The target is a MerR HTH family regulatory protein from Pseudonocardiaceae.

Target sequence: MVPDGAMGVTGDGLRIAGLSRLAQVSIPTIKFYLRSGLLHPGRRTGPNQMRYDESHVRRLRVVRALVDRGGLPVAAVAELVGGSVDVRVPDVLTAISRTSAPDSTAPDSTAPDSTAPGPVGEVRAKWRDRVDEVLAKDGRKVAGDNAAAAELAGVLASLELAGHAPDDALLEAYLRAGAAVAAAEADQARGAGATRECAERLLVSIVLGTVALTAARRLGHDLADENG

Starting binder sequence: SPSSAYKEYMERLKEIAKEIMDVLTDIYDEYMKENKEFTDLMFELARVLDGDKDENGYMKPDKFASLFKQALAAIEEEFA

In silico complex, binder last:
Amino acid sequence: MVPDGAMGVTGDGLRIAGLSRLAQVSIPTIKFYLRSGLLHPGRRTGPNQMRYDESHVRRLRVVRALVDRGGLPVAAVAELVGGSVDVRVPDVLTAISRTSAPDSTAPDSTAPDSTAPGPVGEVRAKWRDRVDEVLAKDGRKVAGDNAAAAELAGVLASLELAGHAPDDALLEAYLRAGAAVAAAEADQARGAGATRECAERLLVSIVLGTVALTAARRLGHDLADENG
Amino acid sequence: SPSSAYKEYMERLKEIAKEIMDVLTDIYDEYMKENKEFTDLMFELARVLDGDKDENGYMKPDKFASLFKQALAAIEEEFA
């Protein structure tokens, strides 16, 4: 008989108490995640007997990492991973953007769109055109309703209204850095294939990738100061 | 630092919250899967139960209780 909570998963798998101890998630929360589809079902091994395996531990650790280190509310994580593992990078980034917006306390994003009347809407619309112009220099085009482009235009508008509008060189640098990171992330994902474990790794990588990029930017400034 | 009596009290509050979460999960599964407000509240309750701890590592009971009251109100409204 393998004790629940033993190092690693062996034998017939874990009972829910063992899963709870290994993942550090209370049993009632595990039950809710099962019912809501955030956690895939266990394996039935007999009447009233459900067993769980390393994939369940890993899924719960992914959820904790996204919430604890990635700063996403659990509801946003559930939206990203609930019941589906066919995850595409643009869909994940779009969902993260919708749930991480500064005004995400509203039922949906209430940031003024580029069609809103008034000076704020005009500034946002002008920055959306500017983003499209910079992309067009490289022969790139995105849909008019692209959420990431709208979010970027909103941030640029906020910077301008605060008296800190970035110049064209800085905007181009932002877009170039984003493209470089996206390309590297895509290359890594293609090597891993389209499995459930691959989708989870991609989600963790993208969410924590924002934290890593922030640290890398700080390192870049530190290196310039120390080597300058 | 918290006294041993306070530690025991906070552990009892967490056990009560676990029981509440069990009951609410059954209600979710039976009646409330289609109710977005309730579903969002359930995810916030789960976060408070297991993740959003105070400086001493305890669950925040006032926050849990506030969310629980909202969850009860959402149930009452659904079946009014």

All structures and binding effects here are computed predictions, untested by experiment.

Problem: The binder's Thr25, in helix 1, rests against target Phe32 and Arg35. Is T25R predicted to make the binder less sticky?

Solution: Yes, far less sticky, so the starting design remains the incumbent. No reliable bound arrangement emerges. A long, positive arginine probably crowds this spot and repels target Arg35.

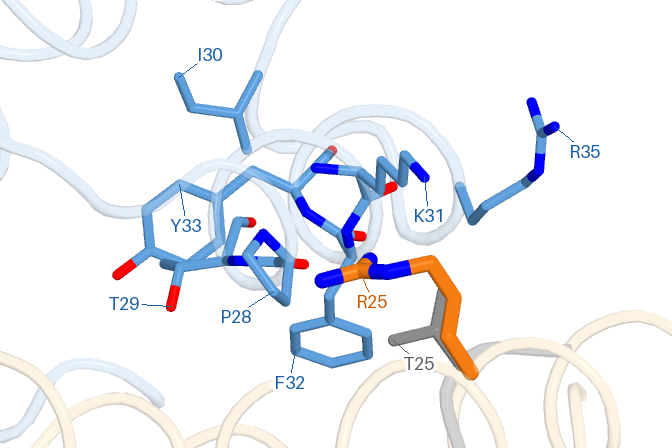
T25R overlaid on the incumbent's pose near target Phe32 and Arg35, with the old side chain gray, the new one orange and target residues blue. In every panel, a dashed line is a polar contact in that particular model; the text counts only contacts that most of the models share.

Problem: Binder Tyr28 lies against target Phe32, Arg35 and Ser36. Binder Leu49 grazes target Ser26 and Thr29, while Asp50 hydrogen-bonds to both. Are Y28D, L49E and D50S together predicted to harm or help the complex?

Solution: They harm it greatly, and the incumbent stays. The candidate has no dependable placement. Losing an aromatic ring or shortening a hydrogen-bonding side chain could each be responsible.

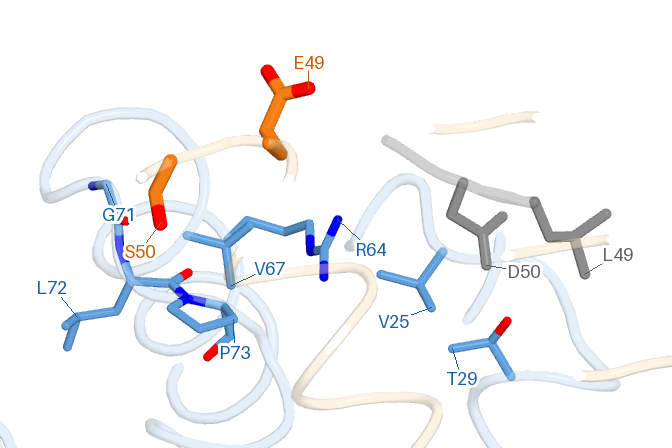
D50S and L49E overlaid on the incumbent's pose near target Val25 and Thr29.

Problem: Binder Lys18 touches target Pro28, and Tyr28 covers target Phe32. Phe43, in helix 2, nestles among target Phe32, Tyr33, Val74, Ala75 and Ala78. Would a candidate with K18R, Y28F and F43D be expected to bind weaker or stronger?

Solution: Much weaker, most likely, so it is dropped. Its position on the target is uncertain. Burying aspartate in a hydrophobic pocket is the chief suspect, though the substitutions are not separated.

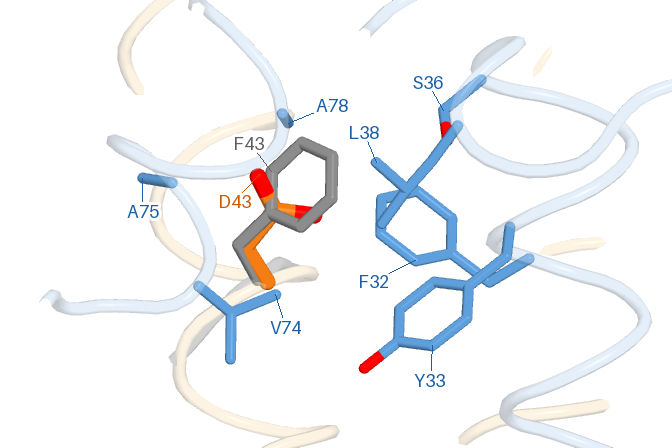
F43D overlaid on the incumbent's pose among target Phe32, Tyr33 and Val74.

Problem: Binder Asp40, in helix 2, only brushes target Ala75. With D40F, is the binder predicted to become less sticky?

Solution: No, stickier, and this candidate becomes the incumbent. Phe40 also just brushes Ala75, and binder Asp22 loses its salt bridge to target Lys31. The contacts do not explain the gain, although a nonpolar neighbor may suit alanine better than a charge does.

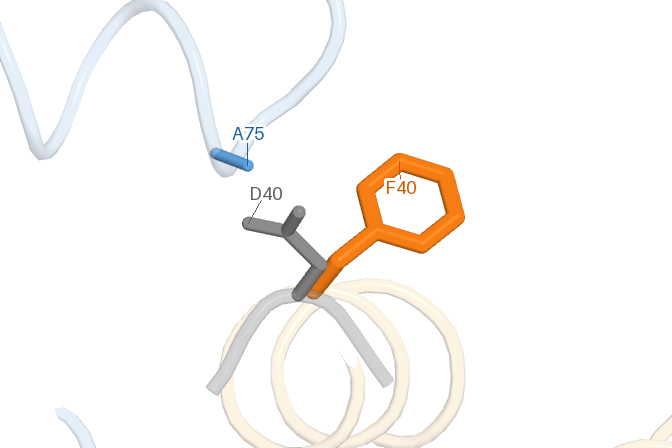
D40F beside target Ala75.

Problem: Binder Lys18 touches target Pro28, while Gly51 in helix 2 and Asn56 in a loop make no lasting contact. Are K18Q, G51W and N56Y predicted to be harmful or helpful?

Solution: Very helpful, and all three enter the incumbent. Trp51 reaches target Val63, Arg64 and Val67. Gln18 still touches Pro28, Tyr56 makes no stable contact, and binder Met21 loses target Pro28 and Phe32. The large ring covering additional hydrophobic surface is a plausible cause, but is not tested alone.

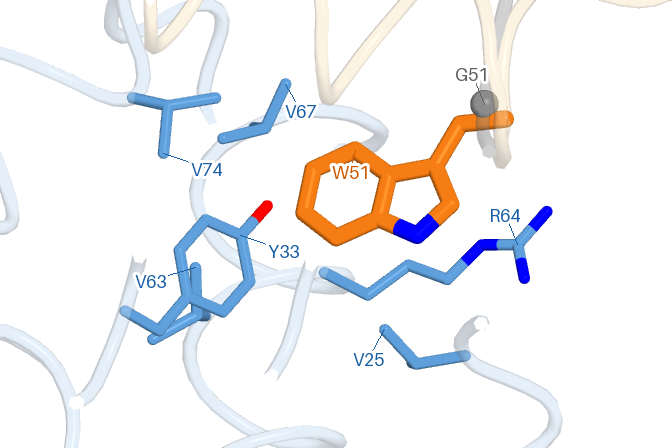
G51W near target Val63, Arg64 and Val67.

Problem: The binder's loop residue Lys33 skims target Arg35, Ala46 sits against target Thr29 and Tyr33, and Asp50 hydrogen-bonds to target Ser26 and Thr29. Should K33S, A46I and D50M give weaker or stronger predicted binding?

Solution: Far weaker, leaving the incumbent in place. No convincing complex forms in the model. Methionine cannot reproduce aspartate's hydrogen bonds, and isoleucine may overfill the space at 46.

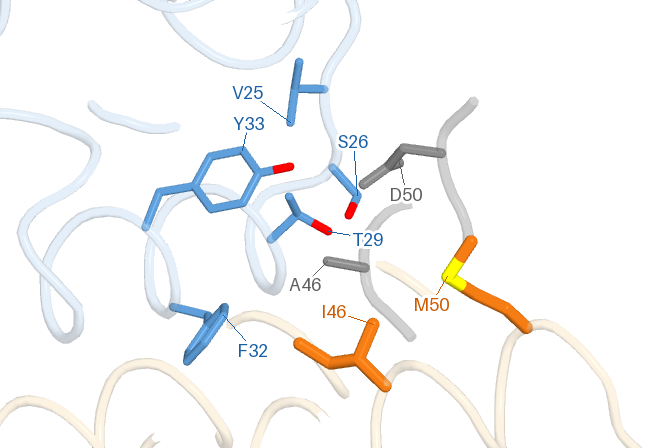
D50M and A46I overlaid on the incumbent's pose near target Ser26, Thr29 and Tyr33.

Problem: Binder Lys14 has no regular partner, and Arg47 lightly touches target Val67 and Val74. Phe43 fills its pocket, now also bordered by target Ser36 and Leu38. Do K14Y, F43Y and R47Y make the modeled binder less sticky?

Solution: No, stickier, and all three are carried forward. Tyr43 keeps the pocket contacts and adds a hydrogen bond to Ser36. Tyr47 settles against both valines, and Tyr14 grazes target Ser26. Binder Met21 regains its contacts, while Trp51 trades target Val67 for Val25. The new bond and the aromatic cover over the valines may both contribute.

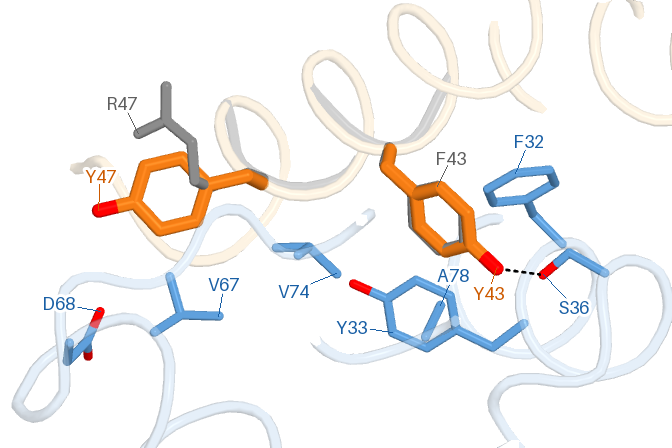
F43Y and R47Y among target Phe32, Ser36, Val67 and Val74.

Problem: Binder Asp22 rests on target Pro28, Tyr43 bonds to target Ser36, and Trp51 covers target Val25, Val63 and Arg64. Are D22S, Y43F and W51A expected to harm or help?

Solution: They harm the predicted complex badly and are discarded. Ser22 hardly reaches Pro28, Phe43 keeps its packing without the hydrogen bond, and Ala51 retains only Arg64. The losses probably add up.

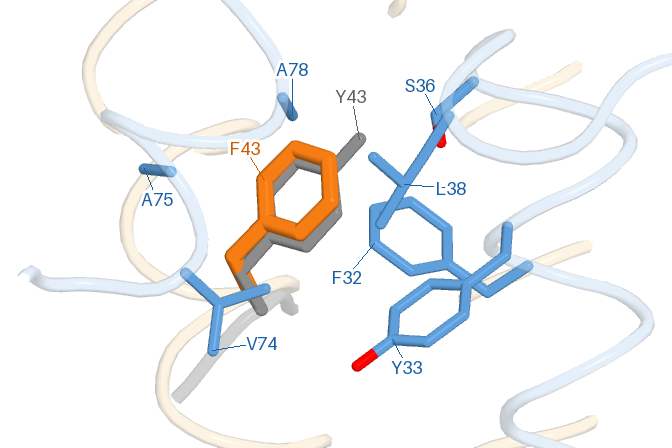
Y43F among target Phe32, Tyr33 and Ser36.

Problem: Binder Asp50 lies against target Val25 and hydrogen-bonds to target Thr29 and Ser26, including the Ser26 backbone. Would D50L be expected to bind weaker or stronger than the incumbent?

Solution: Much weaker, most likely, so Asp50 stays. The model finds no trustworthy binding position. Leucine is branched like aspartate but cannot accept hydrogen bonds, so this lone substitution suggests that the site needs a polar partner.

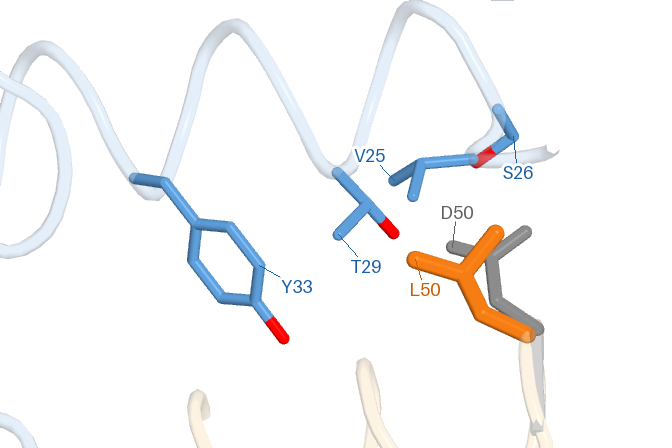
D50L overlaid on the incumbent's pose near target Ser26 and Thr29.

Problem: Binder Asp26 has no consistent contact, Tyr43 occupies the pocket beside target Phe32, and Asp50 bonds to target Ser26 and Thr29. With D26N, Y43E and D50E, is the binder predicted to be less sticky?

Solution: Yes, much less, and the incumbent holds. Glu50 preserves the hydrogen bonds and Asn26 adds one to target Arg35, but Glu43 touches only target Phe32, Val74 and Ala75. The binder shifts, losing Gln18's and some of Ala46's packing and Asp29's salt bridge to Arg35. Charge in the pocket is again suspect, though the longer Glu50 may contribute.

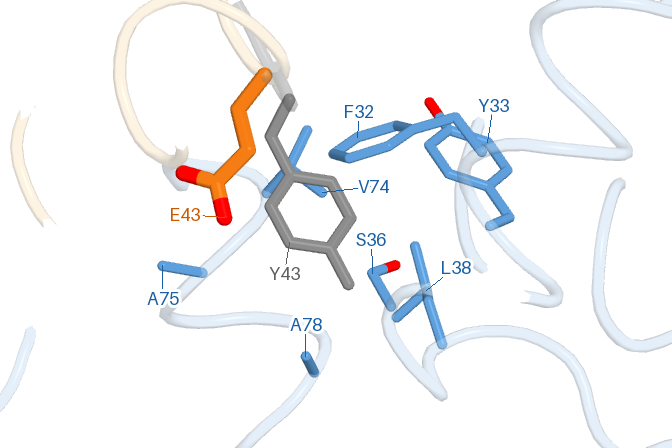
Y43E near target Phe32, Val74 and Ala75.

Problem: Binder Thr25 contacts target Phe32 and Arg35. Is T25V predicted to be harmful or helpful?

Solution: Neither; it is roughly neutral and is not adopted. Val25 keeps both contacts and adds target Lys31, while binder Gln18 loses target Pro28 and Asp29 loses its salt bridge. Valine resembles threonine in shape, suggesting that compact size matters more here than the hydroxyl.

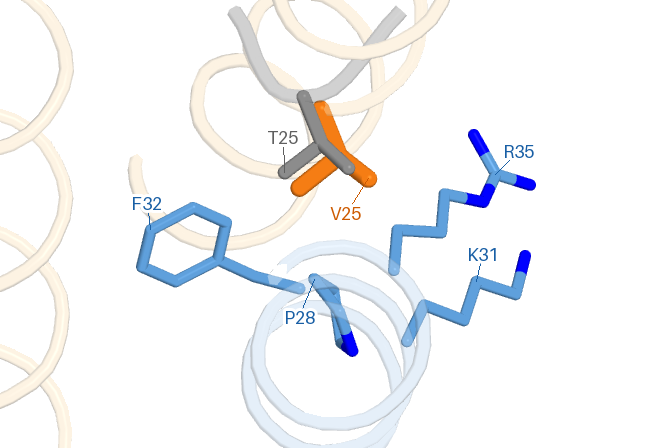
T25V near target Lys31, Phe32 and Arg35.

Problem: Binder Asp22 meets target Pro28, and Trp51 spans target Val25, Val63 and Arg64. Phe68, in helix 3, has no persistent target contact. Should D22S, W51A and F68A weaken or strengthen predicted binding?

Solution: They weaken it, so the incumbent remains. Ser22 only skims Pro28, Ala51 keeps just Arg64, and Ala68 stays off the interface. The drop is smaller than when Y43F accompanies D22S and W51A, hinting that Tyr43's hydroxyl matters, although F68A clouds the comparison.

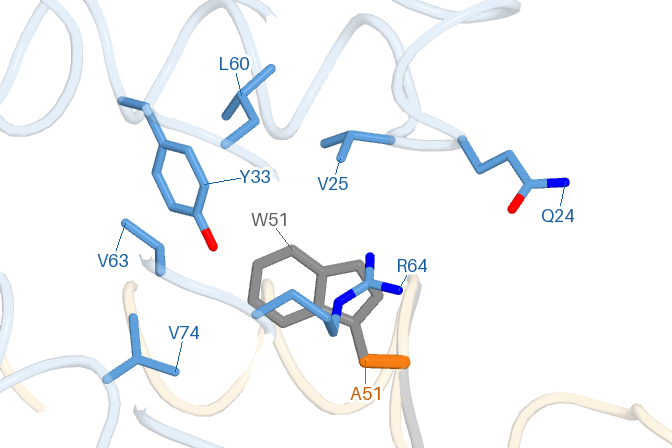
W51A near target Val25, Val63 and Arg64.

Problem: Binder Asp22, Tyr43 and Trp51 engage target Pro28, the Phe32 pocket and the Val63 patch, respectively. Do D22S, Y43F and W51G leave the modeled binder less sticky?

Solution: Yes, far less, and the candidate is set aside. The Ser36 hydrogen bond disappears, and Ser22 and Gly51 merely graze target Pro28 and Arg64. A new hydrogen bond from binder Tyr47 to target Asp68 apparently cannot compensate.

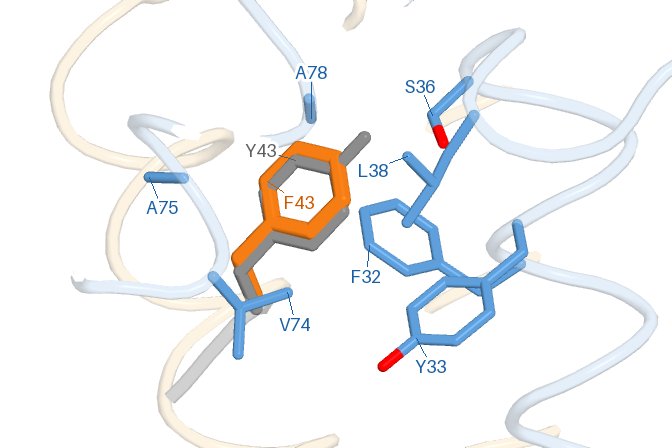
Y43F near target Phe32, Ser36 and Leu38.

Problem: Binder Thr25 and Tyr28 both lean on target Phe32 and Arg35, and Ala46 faces target Thr29 and Tyr33. Are T25S, Y28Q and A46R expected to harm or help the complex?

Solution: They are predicted to harm it severely, and none is kept. The binder has no well-defined placement. Arginine probably cannot fit alanine's space, while the other substitutions may thin the packing around Phe32.

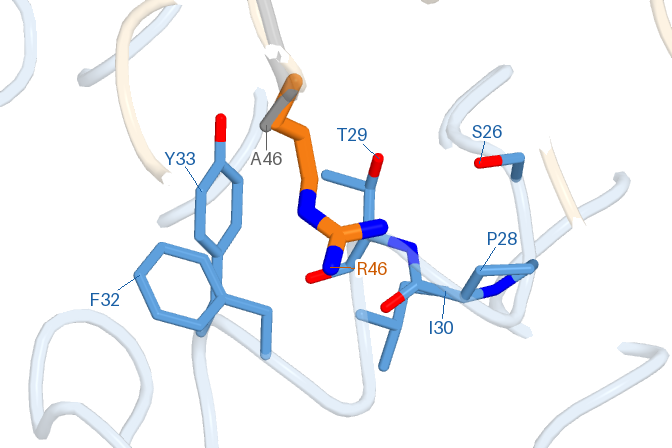
A46R overlaid on the incumbent's pose near target Thr29, Phe32 and Tyr33.

Problem: Binder Lys33 brushes target Arg35, Ala46 meets target Thr29 and Tyr33, and Tyr47 covers target Val67 and Val74. Would K33F, A46V and Y47W be expected to give weaker or stronger binding?

Solution: Weaker, most likely, so the incumbent stands. Val46 adds target Phe32, and Trp47 adds target Arg64 and Asp68. However, Phe33 has no lasting contact, binder Met21 and Asp22 lose target Pro28, and Met21 also loses Phe32. Extra bulk on helix 2 may lift helix 1 away.

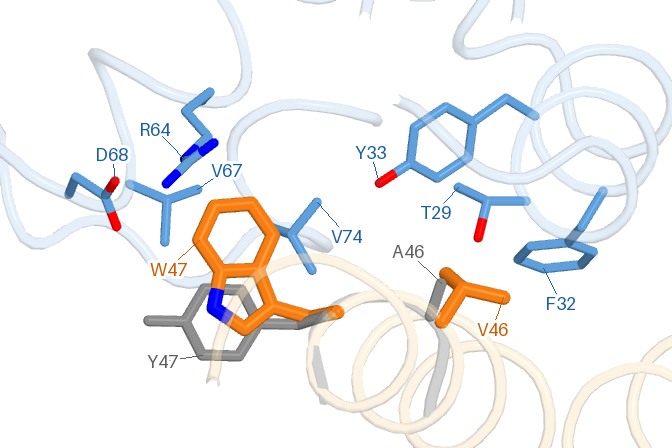
Y47W and A46V near target Thr29, Tyr33, Val67 and Val74.

The best design carries K14Y, K18Q, D40F, F43Y, R47Y, G51W and N56Y. It is predicted to bind far better than the start, with a confidently modeled interface.

Final binder sequence: SPSSAYKEYMERLYEIAQEIMDVLTDIYDEYMKENKEFTFLMYELAYVLDWDKDEYGYMKPDKFASLFKQALAAIEEEFA

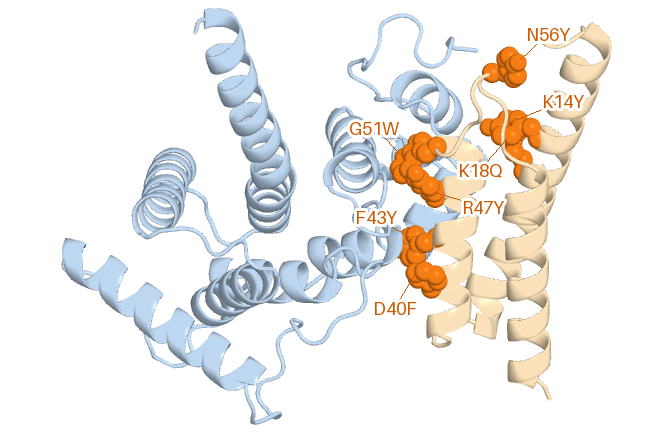
The final complex, with the target pale blue, the binder pale orange and the substituted side chains as orange spheres.

The predictions favor a binder whose helix 2 joins aromatic packing to a polar anchor. Asp50 bonds to target Ser26 and Thr29, and Tyr43 fills the hydrophobic pocket while bonding to target Ser36. Tyr47 and Trp51 cover the target's valines, though their evidence comes from combined substitutions. Phenylalanine is favored over aspartate at 40, beside target Ala75.

On helix 1, the predictions favor compact threonine or valine at 25, with Met21 and Tyr28 retained against target Phe32 and Asp29 paired with target Arg35. They argue most directly against arginine at 25 and leucine at 50. Less conclusively, they advise against acidic residues at 43, anything larger than alanine at 46, and removing the rings at 28 and 51.